Mutating an antibody Fv against an Imm10 family immunity protein

The target was an Imm10 family immunity protein from Enterobacterales, possibly a single domain of it.

Target sequence: MSDMESVVRFSANFINCYTEDDVPVIGIGDDPNEPEHYIIISQFIDIDESIDESIGFQGHFFDAEVSNAISKLELNKNQLLINIKSDKMEKIKAHKIHIKIDVSKEKFQLLIEYIQNIFSQSTVVIEITNT

Starting heavy-chain and light-chain sequences, each numbered sequentially: VH: QVQLVESGGGVVQPGRSLRLSCAASGFYFQIYNMHWVRQTPDRGLEWVAIIRFEENEQFYADSVKGRFTISRDNYKNTLYLQMNSLRAEDTAVYFCARSIPQRKYRILIKYWGQGTLVTVSS VL: DIQMTQSPSTLSASVGDRVTITCRASQSISNYLAWYQQKPGKAPKLLIYKASTLQTGVPSRFSGSGSGTEFTLTISGLQPDDFVTYYCLQYNSPPTFGQGTKVEIK

The two are predicted to dock like this:
């Protein structure tokens, strides 16, 4: 029907942001252990990669991690909106991701810090409101 | 906390097949490279295979290439090792192992399961 | 493949001793060298990575040094639980392990 204009929508009540061995990770999903719906954003810095290529994206709706996938990220206390770069839409099987967020103020603030840390020198357009 | 639990070991005749499983919990399985490592008393530790989270790319030690297949199911948080055409020298304790979060070929193994014994004989 | 030569194969020592275990790589691995401890019947446990970086939760009596082709693990003030086997691992390429060093009580 609209295979070329697909939007992935889900609700998330779990946000986990952590750093292991200098790799920051954002996990957003509907269950802390076995999520059916989730995304993961990670930053894997390497000497030979640009900041944009260092940012990996995964979700429950596609098979493997895709780097340099995000063109825009909008965050407010109720939702996270992610736009996918046009050349990555076929691999990711989505044009946009719309996540309704229901988490504590502390988890929301931590998410803001991780988004700013991961994307700070990237070309990704970041819009954060109600902070 | 990170947990890796292997299963599927046992006694099998040469030339037969066996499939090992590793149930993972306590971390985001899909962003980690995963390994099989085996150990014998006389040869010590031997890396067997890796499956990378990037494109599910697989690499094998020469001793098992063409006979063993590593695979993963990110939905079930499970790592597999399909072992075909088993030989006596494949007798070992097989460990499931997790790398640090990394993309490149710097394959630091950080966490290990308890191991499962595979015996290939008679 | 990068071959790792670990020495000695067996080391006798007493509680409180300082011991040193060496790994030599067949070619340069920069600092991509890890050390593992393995107790009988258990899985290996990561002690040190990047040649000298202590893994979280590992006692400070363990230390590592070296780069290029020669690396050492030093245990200062051996404790009863340290009389076990130690392995090095290079991870600059597909990983290869040293043969192991068993630390035995004298």
């Amino acid at each position: 029907m609209s295979d070329m204009e697909s939007v992935v929508r889900f609700s998330a009540n779990f946000i986990n942001c952590y750093t292991e061995d200098d790799v920051p990770v954002i996990g957003i999903g509907d269950d802390p252990n076995e999520p059916e719906h989730y995304i993961i954003i990670s930053q894997f810095i390497d000497i030979d990669e640009s900041i944009d290529e260092s940012i990996g994206f995964q979700g429950h709706f596609f098979d493997a991690e895709v780097s340099n996938a995000i063109s825009k990220l909008e965050l407010n206390k109720n939702q996270l909106l992610i736009n996918i770069k046009s050349d990555k839409m076929e691999k990711i099987k989505a044009h946009k991701i719309h996540i309704k967020i229901d988490v504590s103020k502390e988890k929301f603030q931590l998410l803001i810090e991780y988004i700013q840390n991961i994307f700070s020198q990237s070309t990704v357009v970041i819009e954060i409101t109600n902070t | 906390q990170v947990q890796l639990v292997e299963s599927g070991g046992g006694v099998v005749q040469p030339g037969r097949s066996l499939r090992l499983s590793c149930a993972a919990s306590g971390f985001y399985f899909q962003i980690y490279n995963m390994h099989w490592v085996r150990q014998t008393p006389d040869r010590g530790l031997e890396w067997v295979a890796i499956i990378r989270f990037e494109e599910n790319e697989q690499f094998y030690a020469d001793s098992v290439k063409g006979r063993f297949t590593i695979s993963r199911d990110n939905y079930k948080n499970t790592l597999y090792l399909q072992m075909n055409s088993l030989r006596a020298e494949d007798t070992a304790v097989y460990f499931c192992a997790r790398s640090i979060p990394q993309r490149k070929y710097r394959i630091l193994i950080k966490y290990w399961g308890q191991g499962t014994l595979v015996t290939v004989s008679s | 493949d990068i071959q790792m030569t670990q020495s000695p194969s067996t080391l006798s020592a007493s509680v409180g001793d300082r011991v040193t275990i060496t790994c030599r790589a067949s070619q340069s691995i920069s600092n991509y060298l890890a050390w593992y401890q393995q107790k009988p019947g258990k899985a290996p446990k990561l002690l040190i990575y990047k040649a000298s970086t202590l893994q979280t939760g590992v006692p400070s009596r363990f230390s590592g040094s070296g780069s290029g082709t020669e690396f050492t693990l030093t245990i200062s003030g051996l404790q009863p639980d340290d009389f076990v086997t130690y392995y090095c691992l290079q991870y600059n390429s597909p990983p290869t392990f040293g043969q192991g060093t068993k630390v035995e009580i004298k």

All structures and binding changes described here came from computational prediction, and none was measured in the lab.

The first variant carried heavy-chain p.Pro101Leu in CDR-H3, where the proline rested against the target's Glu20 and Val23. Relative to the starting design, which served as the baseline, it was predicted to be deleterious. No reliable binding pose emerged. Proline restricts the backbone, so replacing it may have loosened the loop in this sequence context.

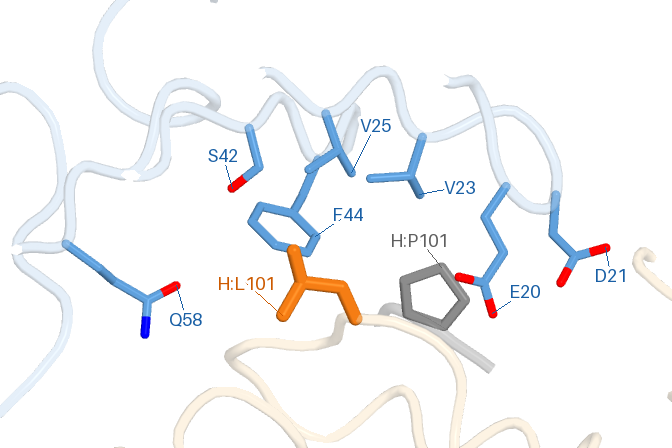
Heavy-chain p.Pro101Leu near target Glu20, Val23 and Phe44, with the old side chain gray, the new one orange and target residues blue. In every panel, a dashed line is a polar contact in that particular model; the text goes by what most predictions agree on, which may be fewer bonds.

Heavy-chain p.Gln102Leu changed the adjacent residue, which only grazed the target's Phe44. The mutation was predicted to be strongly deleterious, and the complex could not be modelled with confidence. So marginal a contact did not explain the loss; the polar glutamine may have mattered for the loop's shape or solvation.

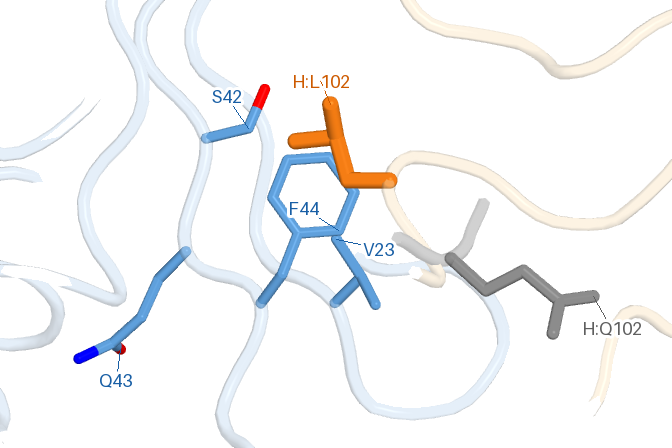
Heavy-chain p.Gln102Leu near target Val23 and Phe44, with the variant laid onto the earlier pose.

In CDR-H1, heavy-chain p.Tyr28Val replaced a ring that lay across the target's strand residues Asn16, Tyr18, Val25, Gly27 and Ile40. This variant was predicted to be deleterious. Its pose was uncertain, but valine was probably too short to cover that surface, where the absence of a side chain at Gly27 left room for a broad ring.

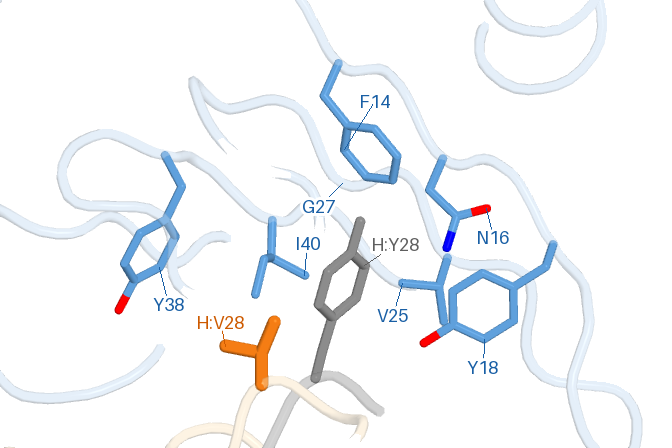
Heavy-chain p.Tyr28Val beside target Asn16, Tyr18, Val25, Gly27 and Ile40.

Heavy-chain p.Ile100Thr altered a CDR-H3 residue that touched Asp21 in a target loop. It was predicted to be beneficial and became the baseline. Threonine kept the same contact, with no new hydrogen bond. A smaller, more polar side chain that retained isoleucine's branching plausibly made a better neighbor for a carboxylate.

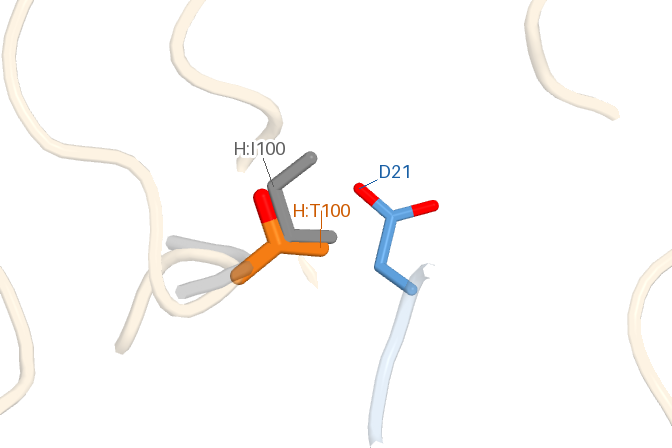
Heavy-chain p.Ile100Thr next to target Asp21.

Heavy-chain p.Pro101Leu was then tried with Thr100 in place, the proline still lying against target Glu20 and Val23. Here the mutation was predicted to be beneficial, and the baseline now carried both Thr100 and Leu101. Leucine packed against target Val23 and Phe44 and formed a backbone hydrogen bond to Asp21, while heavy-chain Lys104 gained a salt bridge to target Asp46. Unlike proline, leucine has a backbone NH to donate, and its side chain suited the hydrophobic patch. Since the same mutation had been unfavorable beside Ile100, these gains apparently depended on the neighboring residue.

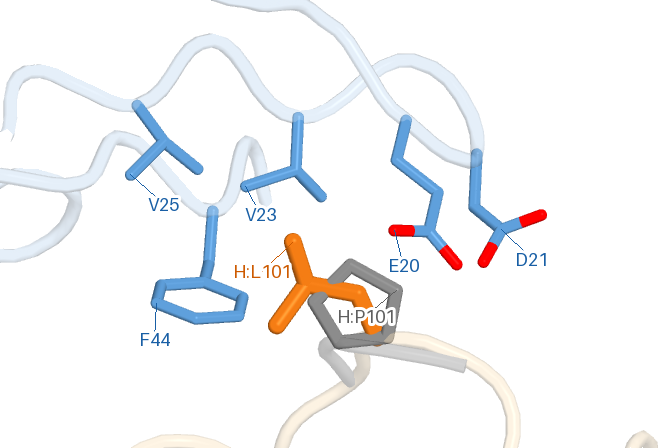
Heavy-chain p.Pro101Leu among target Glu20, Asp21, Val23, Val25 and Phe44.

Heavy-chain p.Ser99Gly removed a CDR-H3 side chain with no persistent target contact. The result was predicted to be strongly deleterious. Glycine made no steady contact either, but heavy-chain Tyr28 lost its packing on target Tyr18 and Val25, and heavy-chain Lys104 lost its salt bridge to Asp46. Glycine's flexibility may have unsettled the loop and shifted how the Fv sat.

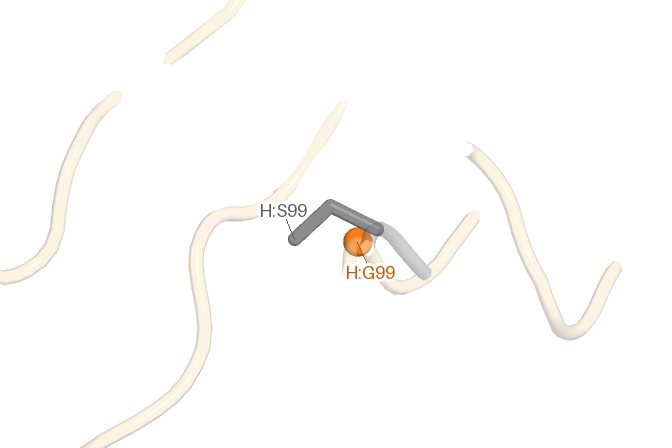
Heavy-chain p.Ser99Gly, with no target residue close enough to be drawn.

Back in CDR-H1, heavy-chain p.Ile31Met changed a residue nestled against target Val25 and Ile40. This, too, was predicted to be strongly deleterious, and it yielded no trustworthy pose. Both side chains are hydrophobic, so shape was the likelier issue: long, flexible methionine may have fitted poorly where compact, branched isoleucine had sat.

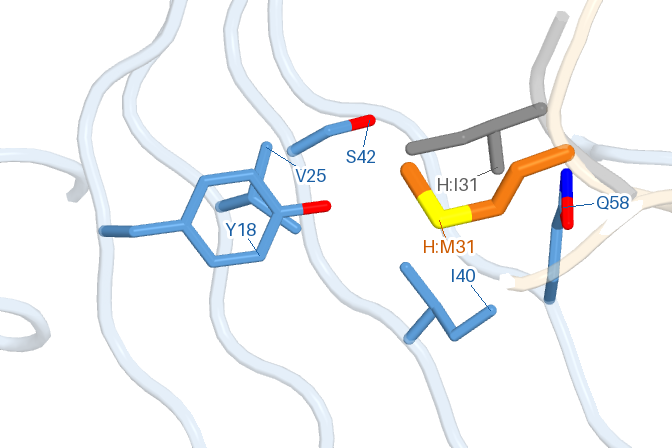
Heavy-chain p.Ile31Met near target Val25, Ile40 and Gln58.

Heavy-chain p.Tyr28Pro revisited the tyrosine, which in this baseline covered target Tyr18, Val25, Gly27 and Ile40. The substitution was predicted to be strongly deleterious. The binder could not be placed with any certainty. Like valine, proline lacked the reach of the aromatic ring, and it may also have distorted the CDR-H1 backbone.

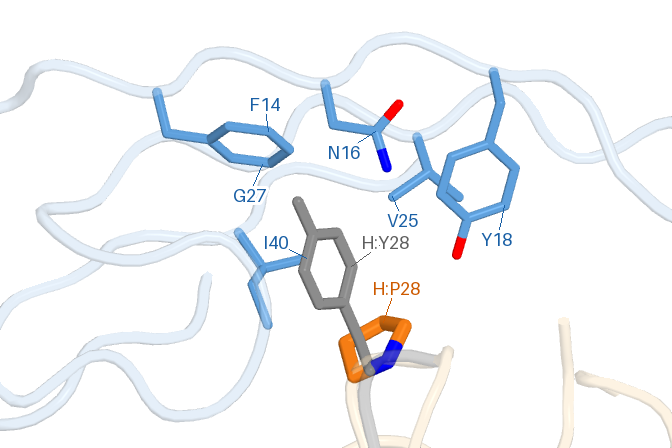
Heavy-chain p.Tyr28Pro near target Tyr18, Val25, Gly27 and Ile40, with the variant laid onto the earlier pose.

With heavy-chain p.Lys104Ser, CDR-H3 gave up a lysine that formed salt bridges with the target's loop residues Asp46 and Glu49. The variant was predicted to be deleterious. Ser104 and heavy-chain Arg103 made backbone hydrogen bonds to Asp46, and heavy-chain Gln30 packed against target Gln58, while heavy-chain Glu54 came near the like-charged target Glu65. The new contacts probably could not replace a positive charge beside this acidic loop.

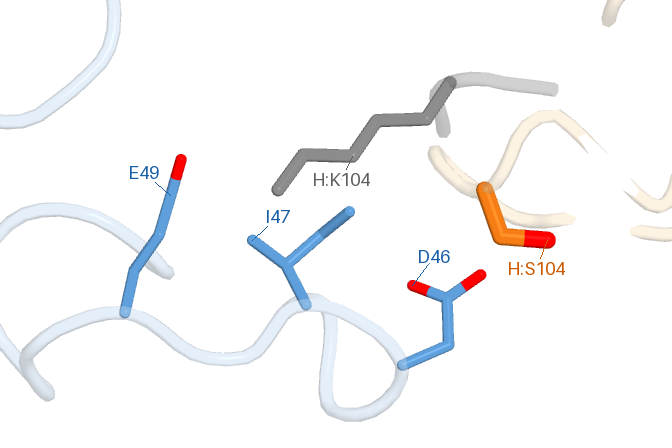
Heavy-chain p.Lys104Ser beside target Asp46, Ile47 and Glu49.

In CDR-H2, heavy-chain p.Glu54Ser replaced a glutamate that had lain near target Glu65 in the starting design but made no stable contact in the baseline. The change was predicted to be deleterious. Serine hydrogen-bonded to Glu65, but the salt bridge from heavy-chain Lys104 to target Asp46 disappeared. The local chemistry looked favorable and did not explain the outcome; the distant loss may have outweighed it.

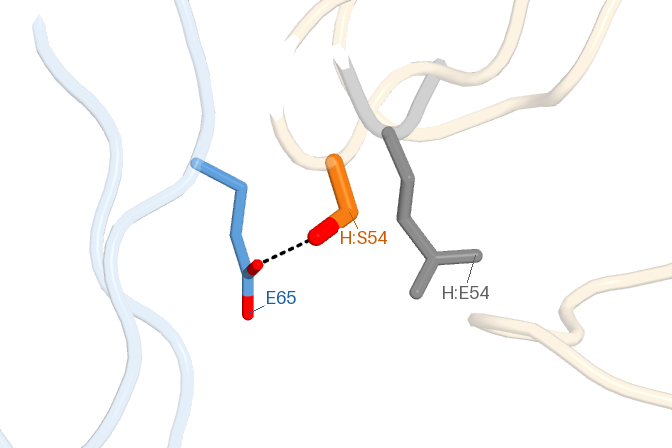
Heavy-chain p.Glu54Ser next to target Glu65.

Heavy-chain p.Asn56Phe put an aromatic ring at another CDR-H2 position without lasting target contact. It was predicted to be deleterious. Phenylalanine packed against target Asp63 and Ala64, heavy-chain Asn74 hydrogen-bonded to the Asp63 backbone, and heavy-chain Gln30 met target Gln58. However, heavy-chain Glu54 approached target Glu65, heavy-chain Tyr32 lost its hydrogen bond to Tyr18, and salt bridges broke from heavy-chain Lys104 to Asp46 and from heavy-chain Lys110 to Glu20. The new packing seemed to draw the Fv away from more valuable polar interactions.

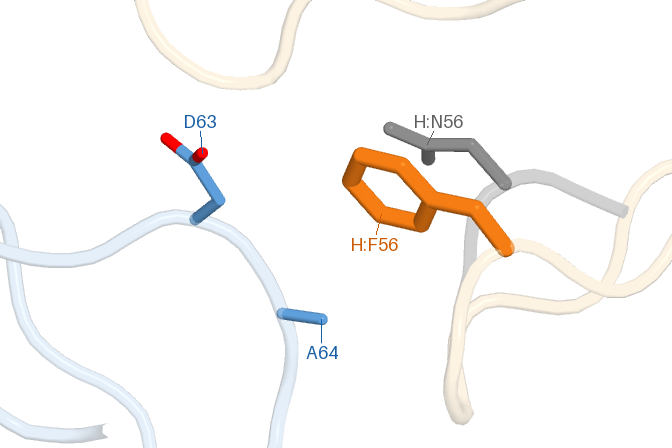
Heavy-chain p.Asn56Phe beside target Asp63 and Ala64.

Heavy-chain p.Tyr32Asn shortened a CDR-H1 residue that hydrogen-bonded to target Tyr18 and Glu20 and also packed against Glu20. This mutation was predicted to be deleterious. Asparagine, though polar, made no steady target contact, presumably for lack of reach. Heavy-chain Leu101 also lost its packing on target Phe44, and the heavy-chain Lys104 and Lys110 salt bridges to Asp46 and Glu20, respectively, were lost. The tyrosine may therefore have helped position CDR-H3 as well.

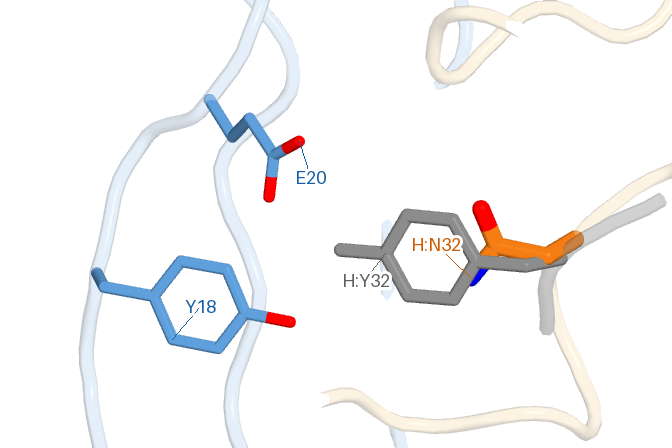
Heavy-chain p.Tyr32Asn near target Tyr18 and Glu20.

Heavy-chain p.Leu101Tyr enlarged the residue that packed against target Val23 and Phe44 and bonded through the backbone to Asp21. The variant was predicted to be strongly deleterious. No dependable pose was obtained. Tyrosine retained a backbone NH, so the likelier problem was a rigid, hydroxyl-bearing ring too bulky for the space that held proline or leucine.

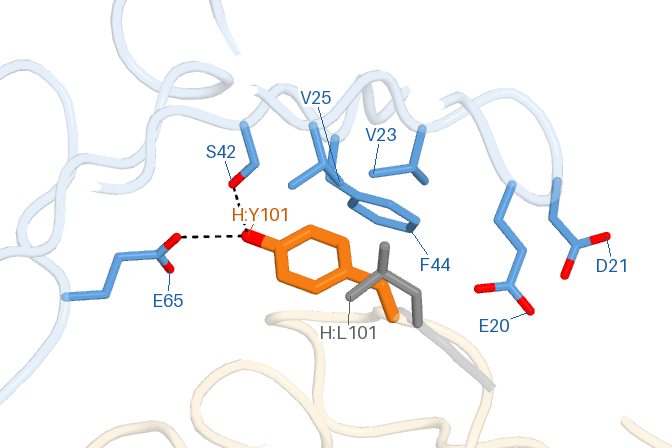
Heavy-chain p.Leu101Tyr among target Asp21, Val23, Val25 and Phe44.

Heavy-chain p.Gln30Leu replaced a CDR-H1 amide that hydrogen-bonded to target Tyr38 and packed against Tyr38 and Ile40. It was predicted to be strongly deleterious. The pose shifted, leaving leucine against target Pro35 and Tyr38. Heavy-chain Glu55 gained contact with target Ala64, and heavy-chain Arg103 with Ser54. Lost were the heavy-chain contacts from Tyr28 to Val25, from Leu101 to Asp21 and from Lys104 to Asp46. Glutamine's hydrogen bond, which a leucine side chain cannot make, had probably helped hold the Fv in register.

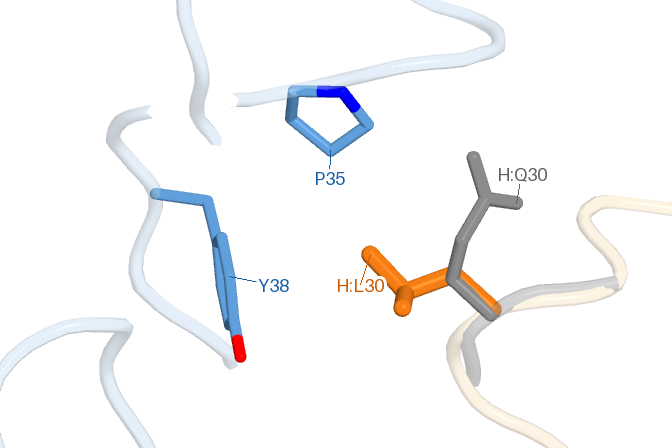
Heavy-chain p.Gln30Leu near target Pro35 and Tyr38, with the old binder laid onto the new pose.

The best design overall combined heavy-chain p.Ile100Thr and p.Pro101Leu and left the light-chain sequence unchanged. It was predicted to be strongly beneficial relative to the start, although confidence in its modelled interface was only moderate.

Final sequences: VH: QVQLVESGGGVVQPGRSLRLSCAASGFYFQIYNMHWVRQTPDRGLEWVAIIRFEENEQFYADSVKGRFTISRDNYKNTLYLQMNSLRAEDTAVYFCARSTLQRKYRILIKYWGQGTLVTVSS VL: DIQMTQSPSTLSASVGDRVTITCRASQSISNYLAWYQQKPGKAPKLLIYKASTLQTGVPSRFSGSGSGTEFTLTISGLQPDDFVTYYCLQYNSPPTFGQGTKVEIK

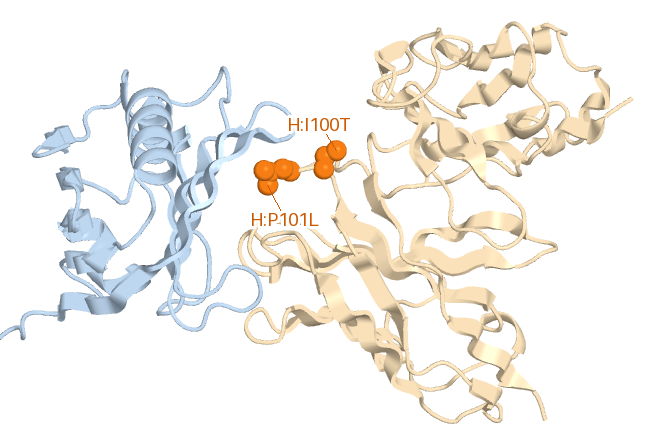
The final complex, with the target pale blue, the binder pale orange and the side chains that differ from the start as orange spheres.

For this target, the predictions favored a heavy-chain interface that paired close packing with positive charge. On the target's strands, they favored a broad aromatic at heavy-chain position 28 over Tyr18, Val25, Gly27 and Ile40, and a compact, branched hydrophobe at 31 against Val25 and Ile40. Hydrogen-bonding side chains with enough reach were preferred at 30, for Tyr38, and at 32, for Tyr18 and Glu20. In CDR-H3, small, polar Thr100 beside target Asp21 went together with medium-sized, aliphatic Leu101 against Val23 and Phe44.

The target's acidic residues were met by heavy-chain Arg98 at Glu20, Lys110 at Glu20 and Asp21, Arg103 at Glu49 and Glu65, and Lys104 at Asp46 and Glu49. Of these, only Lys104 was mutated, so the case for the others rested on modelled contacts alone, as it did for heavy-chain Phe53 against target Phe44 and Glu65. The predictions disfavored shrinking heavy-chain Tyr28 or Tyr32, removing the charge at 104, and placing leucine at 30 or 102, methionine at 31, glycine at 99 or tyrosine at 101. They also argued against new CDR-H2 contacts that came at the expense of existing salt bridges.